A phenylalanine in a surface loop, flanked by a glycine and an asparagine, was the most distinctive residue of this site on an N-acetylmuramoyl-L-alanine amidase from Eubacteriales. The binder was a nanobody of 112 residues. Every structure and outcome here was computed, with a model's appraisal of the predicted interface standing in for experiment.

The target sequence: MSKYLIAVDSGHGMQTAGKRTPAIPKVWFGKKKGSIIHEKEFNKPTAEFLIEALKRCGFDTINVSPGTVDISLKERYTKANNVNADIFVSKHYNSQDNKWGDENGIETIISQYASDKTKRLAKLVQKELVKAHKRRDRGVKTDIESSGFNIAVLRNTKMPAILTESGFMDNLEEAKTMLDPAFQKKDAEATCVAICKYFNVKYVKPL

The starting nanobody: EVQLVESGGGLVQAGGSLRLSCVASGISFGELNLAWYRQPPGNERDWVATIQDGKPLLADSVKGRFTVSRDNAKNTLYLQMNSLEPEDTATYYCWDKLHVIWGQGTLVTVSS

This is the structural model for those sequences.
Amino acid sequence: MSKYLIAVDSGHGMQTAGKRTPAIPKVWFGKKKGSIIHEKEFNKPTAEFLIEALKRCGFDTINVSPGTVDISLKERYTKANNVNADIFVSKHYNSQDNKWGDENGIETIISQYASDKTKRLAKLVQKELVKAHKRRDRGVKTDIESSGFNIAVLRNTKMPAILTESGFMDNLEEAKTMLDPAFQKKDAEATCVAICKYFNVKYVKPL
Amino acid sequence: EVQLVESGGGLVQAGGSLRLSCVASGISFGELNLAWYRQPPGNERDWVATIQDGKPLLADSVKGRFTVSRDNAKNTLYLQMNSLEPEDTATYYCWDKLHVIWGQGTLVTVSS
Repeated sequence: MSKYLIAVDSGHGMQTAGKRTPAIPKVWFGKKKGSIIHEKEFNKPTAEFLIEALKRCGFDTINVSPGTVDISLKERYTKANNVNADIFVSKHYNSQDNKWGDENGIETIISQYASDKTKRLAKLVQKELVKAHKRRDRGVKTDIESSGFNIAVLRNTKMPAILTESGFMDNLEEAKTMLDPAFQKKDAEATCVAICKYFNVKYVKPL
Repeated sequence: EVQLVESGGGLVQAGGSLRLSCVASGISFGELNLAWYRQPPGNERDWVATIQDGKPLLADSVKGRFTVSRDNAKNTLYLQMNSLEPEDTATYYCWDKLHVIWGQGTLVTVSS
């Protein structure tokens, strides 16, 4: 029984330049010492856990970026628009300069022209993510405030659209934790709780 | 190896002008998504200006006073700063969003 359709996006792809960790200093979850972990390796399973949680709560979903290929930004927002999704949620992880450093925490990004509905969705999601992960609250930011660029998937979608960044891939402790499937599932469940609150739908816990 | 090098900073009196340059090397200039940031003393970095799809984007605090441009033949991004105010005092950085690379910065000091 579905009342709402949620478009879910896992950012980038396995070939996206510059969207990766620095070389890891030890074996992490089967990844060799010295490996670079691409952001898509965090984003894809997080998005898949979110889709699972949303379906469990009675939502319909569309994955606008299945697989590992870096599908164009236009293809992503066009898919969501063509099906008239009720909201669009993109899962990302942050970087400061691709060198191991101390920047940390969670932010949720919206368009500079975001509606009040979008701001409300972003505030709910940001709150649940910070509560779940106990990481620094970097707040809700516009795409211009966060990066100085218009973000196409936020600007060209026709429904409330948000992008989350649940930690820094160039922060050693955060990156290792974010590679853990338990973190990715917690991130997805917290996002789903917020979406349930946004639509006034009962959150159903995982089995 | 991609590198971004800023230059053109210095000491200037309020009302004056400076032109900053960011020279890119180690990669095709067309593969860069460049922006200007600044870090006032004791504060966090703030976005200043971007060129995106051939169009300038400017922070509200500098709109009408600063302009941003690029010269592909010289692999250079420029920031023209006019009507400078003491609040513009900062280290100015060039940043490539795609590769997540910062320059070393150039200090601008605006005296009252």

Numbering runs sequentially along each chain and follows no antibody convention. At the outset, the binder's Asn33, Ala35, Thr50, Gln52, Trp95 and Lys97 gathered around that phenylalanine, the target's Phe149. The binder's Tyr37, Trp47, Thr50 and Gln52 made hydrogen bonds to the backbone on either side of it, while CDR3 reached toward a second target loop, Ser95 to Asn98.

Round 1 made the substitution T50N in CDR2, and the variant scored far below the starting design. Thr50 had packed against the target's Phe149 and hydrogen-bonded to the backbone of Gly148; with asparagine, the complex could not be placed reliably. Asparagine can also form hydrogen bonds, so threonine's compact, branched shape probably mattered as well.

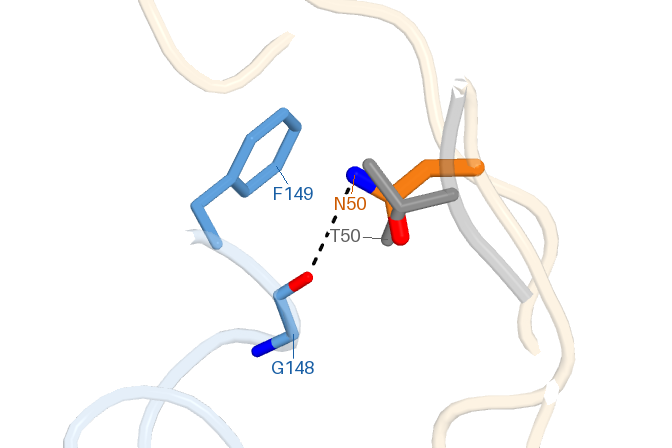
T50N beside the target's Gly148 and Phe149, with the old side chain gray, the new one orange and target residues blue. Here and below, any dashes link polar atoms that lie close in one sampled model; the description keeps to bonds found in a majority of the models.

With I51F in round 2, the modelled interface improved. Ile51 in CDR2 had only grazed the target's Phe149, the new ring made no lasting target contact, and the binder's Trp47 lost its hydrogen bond to Gly148. These contacts did not explain the gain, which may have arisen within the nanobody. I51F became part of the running best.

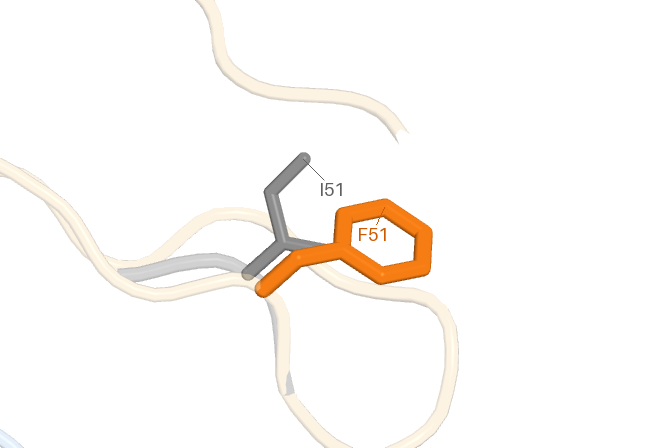
I51F, with no target residue near enough to be drawn.

Round 3 tried L98Y in CDR3, which scored level with the running best and was not kept. Leucine had brushed the target loop from Thr16 to Lys19. Tyrosine packed against Thr16, but the binder's His99 lost its packing on Ala17, so one contact may have offset the other.

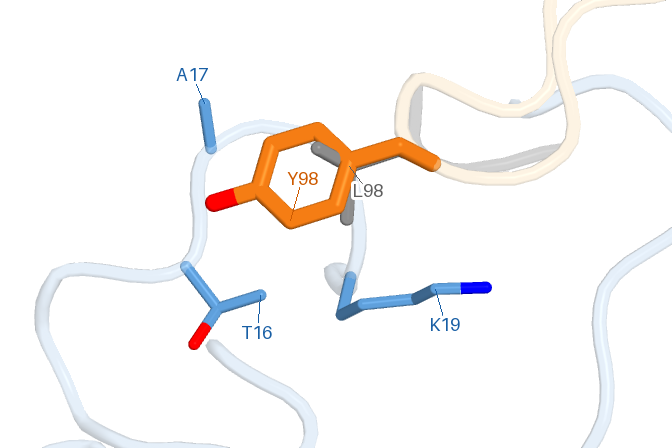
L98Y with the target's Thr16, Ala17 and Lys19.

L98Q, in round 4, scored above the running best and was carried forward. Where leucine had made only glancing contact, glutamine formed a hydrogen bond to the backbone of the target's Ala17. Set beside the tyrosine result, this suggested that the loop had more use for a well-placed polar partner than for added bulk.

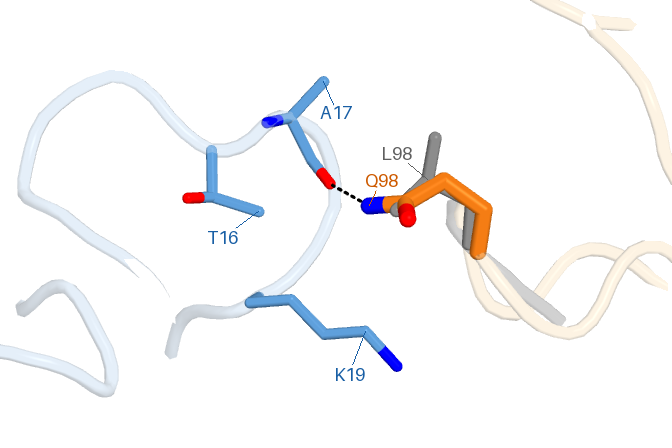
L98Q with the target's Thr16, Ala17 and Lys19.

Round 5 combined Q52W, Q98W and H99F, and the modelled interface deteriorated sharply. The binder's Gln52 and Gln98 had hydrogen-bonded to the target backbone at Asn150 and Ala17, respectively, and His99 had packed on Ala17. With large aromatics in their place, no dependable arrangement emerged. Crowding and lost polar contacts were both plausible, but no single substitution could be blamed.

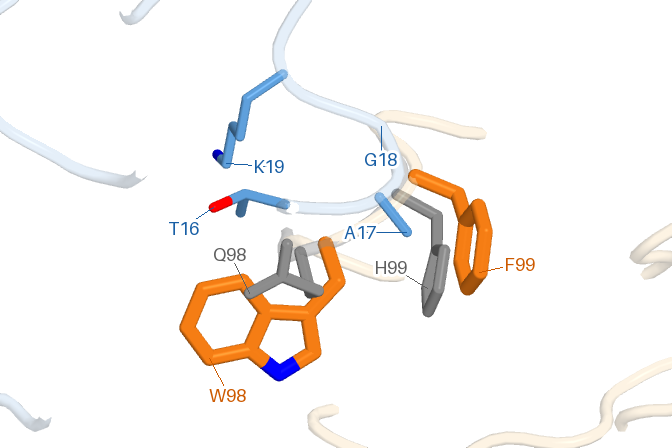
Q98W and H99F, overlaid on the earlier design's pose, with the target's Thr16 to Lys19.

In round 6, Q52E scored far below the running best. Glutamate still lay against the target's Phe149 but lost glutamine's packing and backbone hydrogen bond at Asn150. The binder's Gln98 and His99 also let go of Ala17, and new bonds from its Tyr37 and Trp95 to the backbone at Gly148 and Ser147 did not compensate. The two side chains are nearly the same shape, which pointed to a need for the neutral amide: a carboxylate adds charge and cannot donate a hydrogen bond.

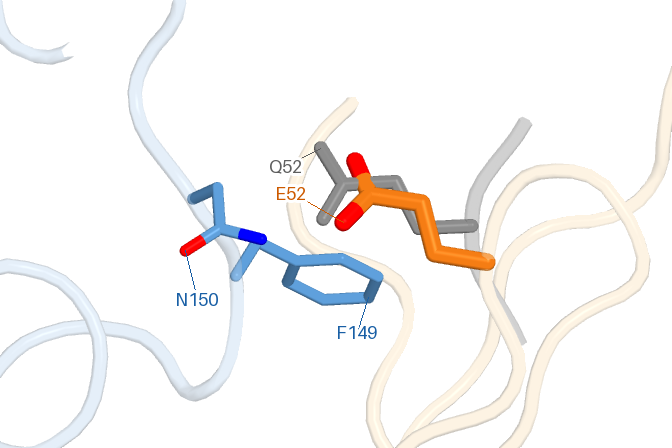
Q52E with the target's Phe149 and Asn150.

N33W, A35F and T50H came together in round 7, and the result fell far below the running best. All three original residues had packed on the target's Phe149, and the model could not settle on a position for the variant. Three rings probably overfilled the space that received the phenylalanine, although the loss of Thr50 alone might have sufficed.

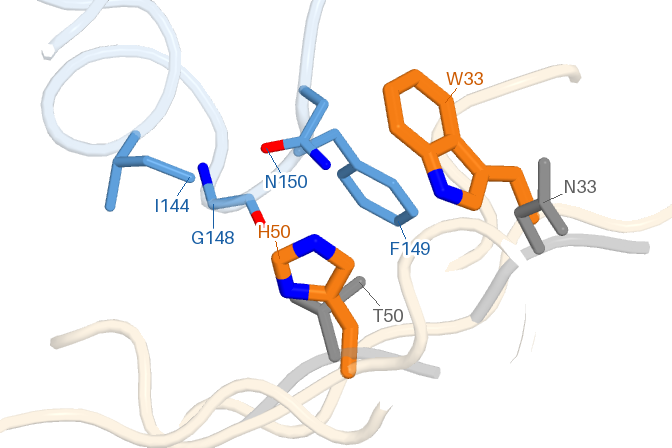
N33W and T50H, overlaid on the earlier design's pose, with the target's Ile144, Gly148, Phe149 and Asn150.

Round 8 introduced L34F, T50I and V100G, with a severe deterioration of the modelled interface. No trustworthy complex was predicted. The binder's Leu34 had been marginal to the interface, but isoleucine removed the hydroxyl at position 50, and glycine removed the valine side chain that had rested on the target's Ser95 to Asn98. Either loss could have been costly.

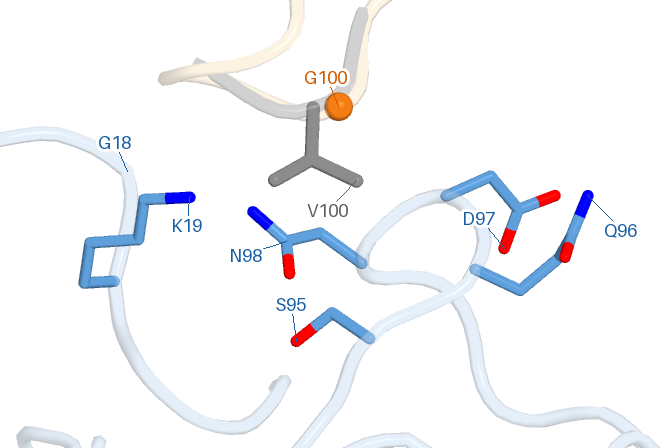
V100G, overlaid on the earlier design's pose, with the target's Gly18, Lys19 and Ser95 to Asn98.

The round 9 variant, carrying N33P, L34F and L57F, scored far below the running best. Position 33 still packed on the target's Phe149, and position 34 still skimmed it. Position 57 kept a faint touch on Asn150 while losing those on Ile144 and Gly148. Such small contact changes left the drop unexplained, though proline or the added rings may have strained the nanobody's loops.

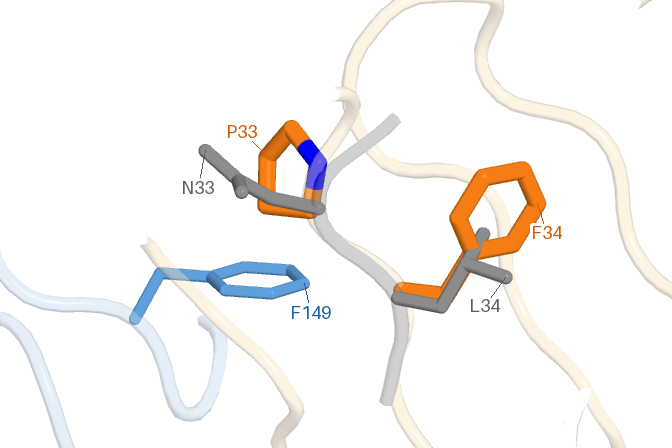
N33P and L34F near the target's Phe149.

Under L34I, L57I and K97R in round 10, the modelled interface deteriorated. Both isoleucines stayed peripheral, like the leucines before them. Arginine kept the binder's backbone hydrogen bond to the target's Lys19 and the packing on Phe149, and it avoided lysine's close approach to the like charge of Lys19, but it no longer packed on Ser147. That loss may have contributed, though no variant isolated it.

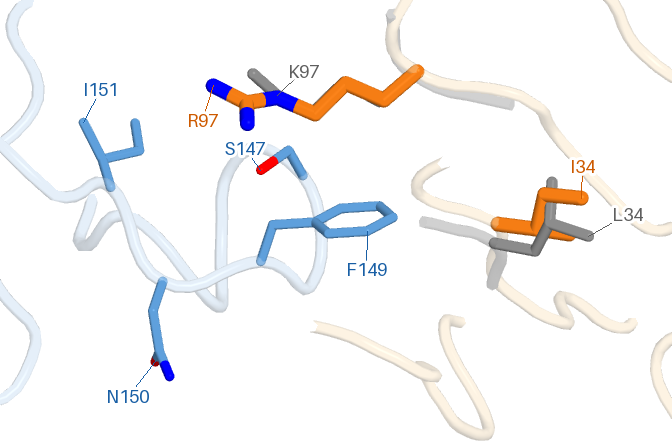
K97R and L34I with the target's Ser147, Phe149, Asn150 and Ile151.

Round 11 tested V100K, which scored far below the running best. Valine had packed along the target's Ser95 to Asn98. Lysine packed only on Gln96 and Asp97, hydrogen-bonded to the Ser95 backbone, and brought a positive charge near the target's Lys19. The binder's Trp47 regained its bond to Gly148, but its Lys97 lost the bond to Lys19 and its His99 left Ala17. Repulsion and a poorer fit may together have displaced CDR3.

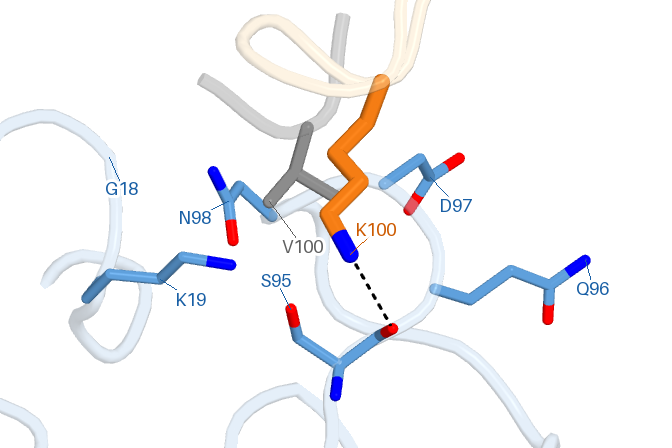
V100K with the target's Gly18, Lys19 and Ser95 to Asn98.

Q52R followed in round 12, and the modelled interface deteriorated drastically. Glutamine's fit against the target's Phe149 and Asn150 gave way to a complex with no well-defined geometry. Arginine donates hydrogen bonds readily, but it is longer and charged. With both charges now disfavored, the position appeared to call for a neutral group of glutamine's reach.

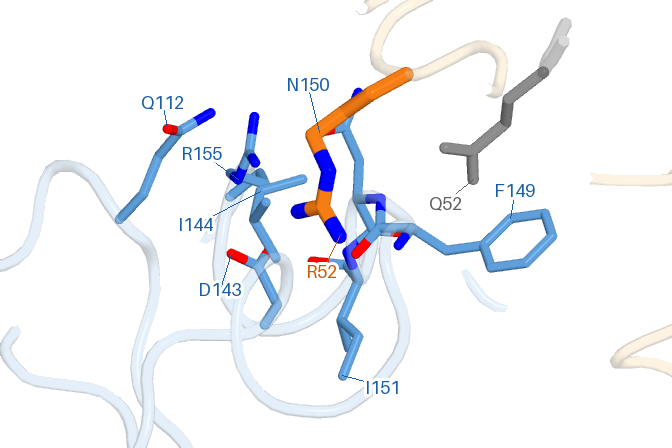
Q52R, overlaid on the earlier design's pose, with nearby target residues including Asp143, Phe149, Asn150 and Arg155.

Round 13 joined A35M, Q52E and W95L and scored far below the running best. Each substitution altered a residue that had packed on the target's Phe149, and Trp95 had also lain against Ser147. The predicted placement became unreliable. Because Q52E had been very damaging alone, little could be inferred about the other two.

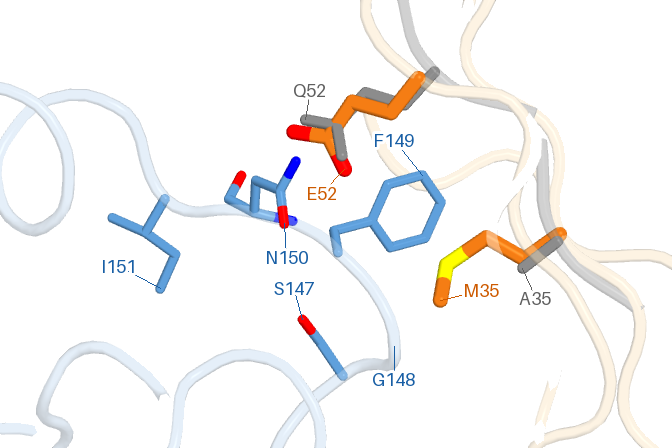
Q52E and A35M, overlaid on the earlier design's pose, with the target's Ser147 to Ile151.

In round 14, A35I scored below the running best. Isoleucine packed on the target's Phe149 as alanine had, but the binder's Thr50 lost its own packing on the ring. The larger, branched side chain apparently gained room at a neighbor's expense, as can happen in a pocket that is already full.

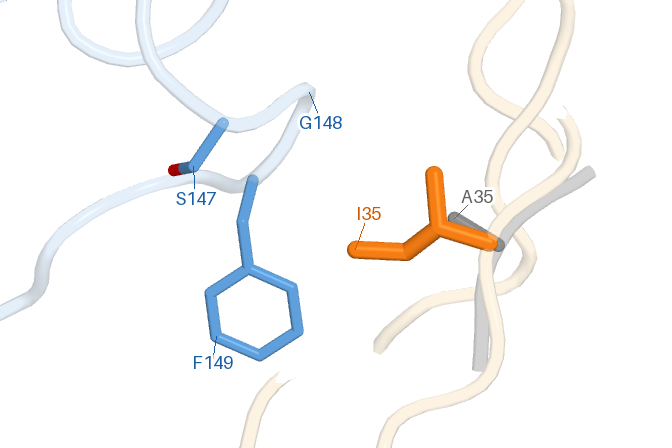
A35I with the target's Ser147, Gly148 and Phe149.

Round 15 brought E31D, N33S and L58Y, and the modelled interface improved, making this variant the running best. In CDR1, the smaller serine preserved asparagine's packing on the target's Phe149. Binder positions 31 and 58 had no stable target contact before or after. The contacts offered no clear explanation, and the credit belonged to the three as a set.

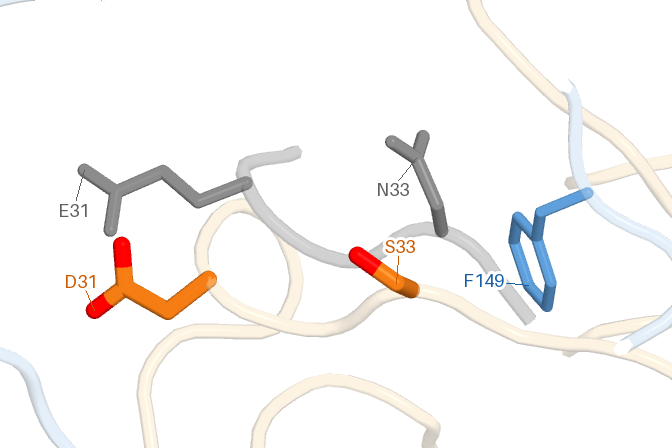
N33S and E31D, shown with the target's Phe149.

That design was the best overall. It carried E31D, N33S, I51F, L58Y and L98Q, and it scored far above the start, with a confidently predicted interface.

Its sequence: EVQLVESGGGLVQAGGSLRLSCVASGISFGDLSLAWYRQPPGNERDWVATFQDGKPLYADSVKGRFTVSRDNAKNTLYLQMNSLEPEDTATYYCWDKQHVIWGQGTLVTVSS

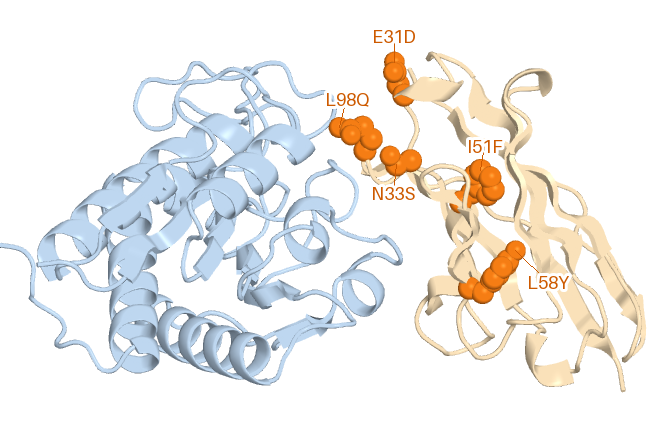
The final complex, with the target pale blue, the binder pale orange and side chains that differ from the start as orange spheres.

The predictions favored a binder that enclosed the target's Phe149 without crowding it, using small side chains at Ser33 and Ala35, with Trp95 and Lys97 alongside. They favored neutral polar partners for the target's backbone: Thr50 for Gly148, Gln52 for Asn150 and Gln98 for Ala17. The compact, uncharged Val100 suited the target's Ser95 to Asn98 loop, and the framework aromatics Tyr37 and Trp47, though never varied, remained at the interface. Away from it, Phe51 was preferred to isoleucine. The changes to avoid were replacement of Thr50, either charge at position 52, added bulk at position 35, and a positive side chain at position 100, close to the target's Lys19.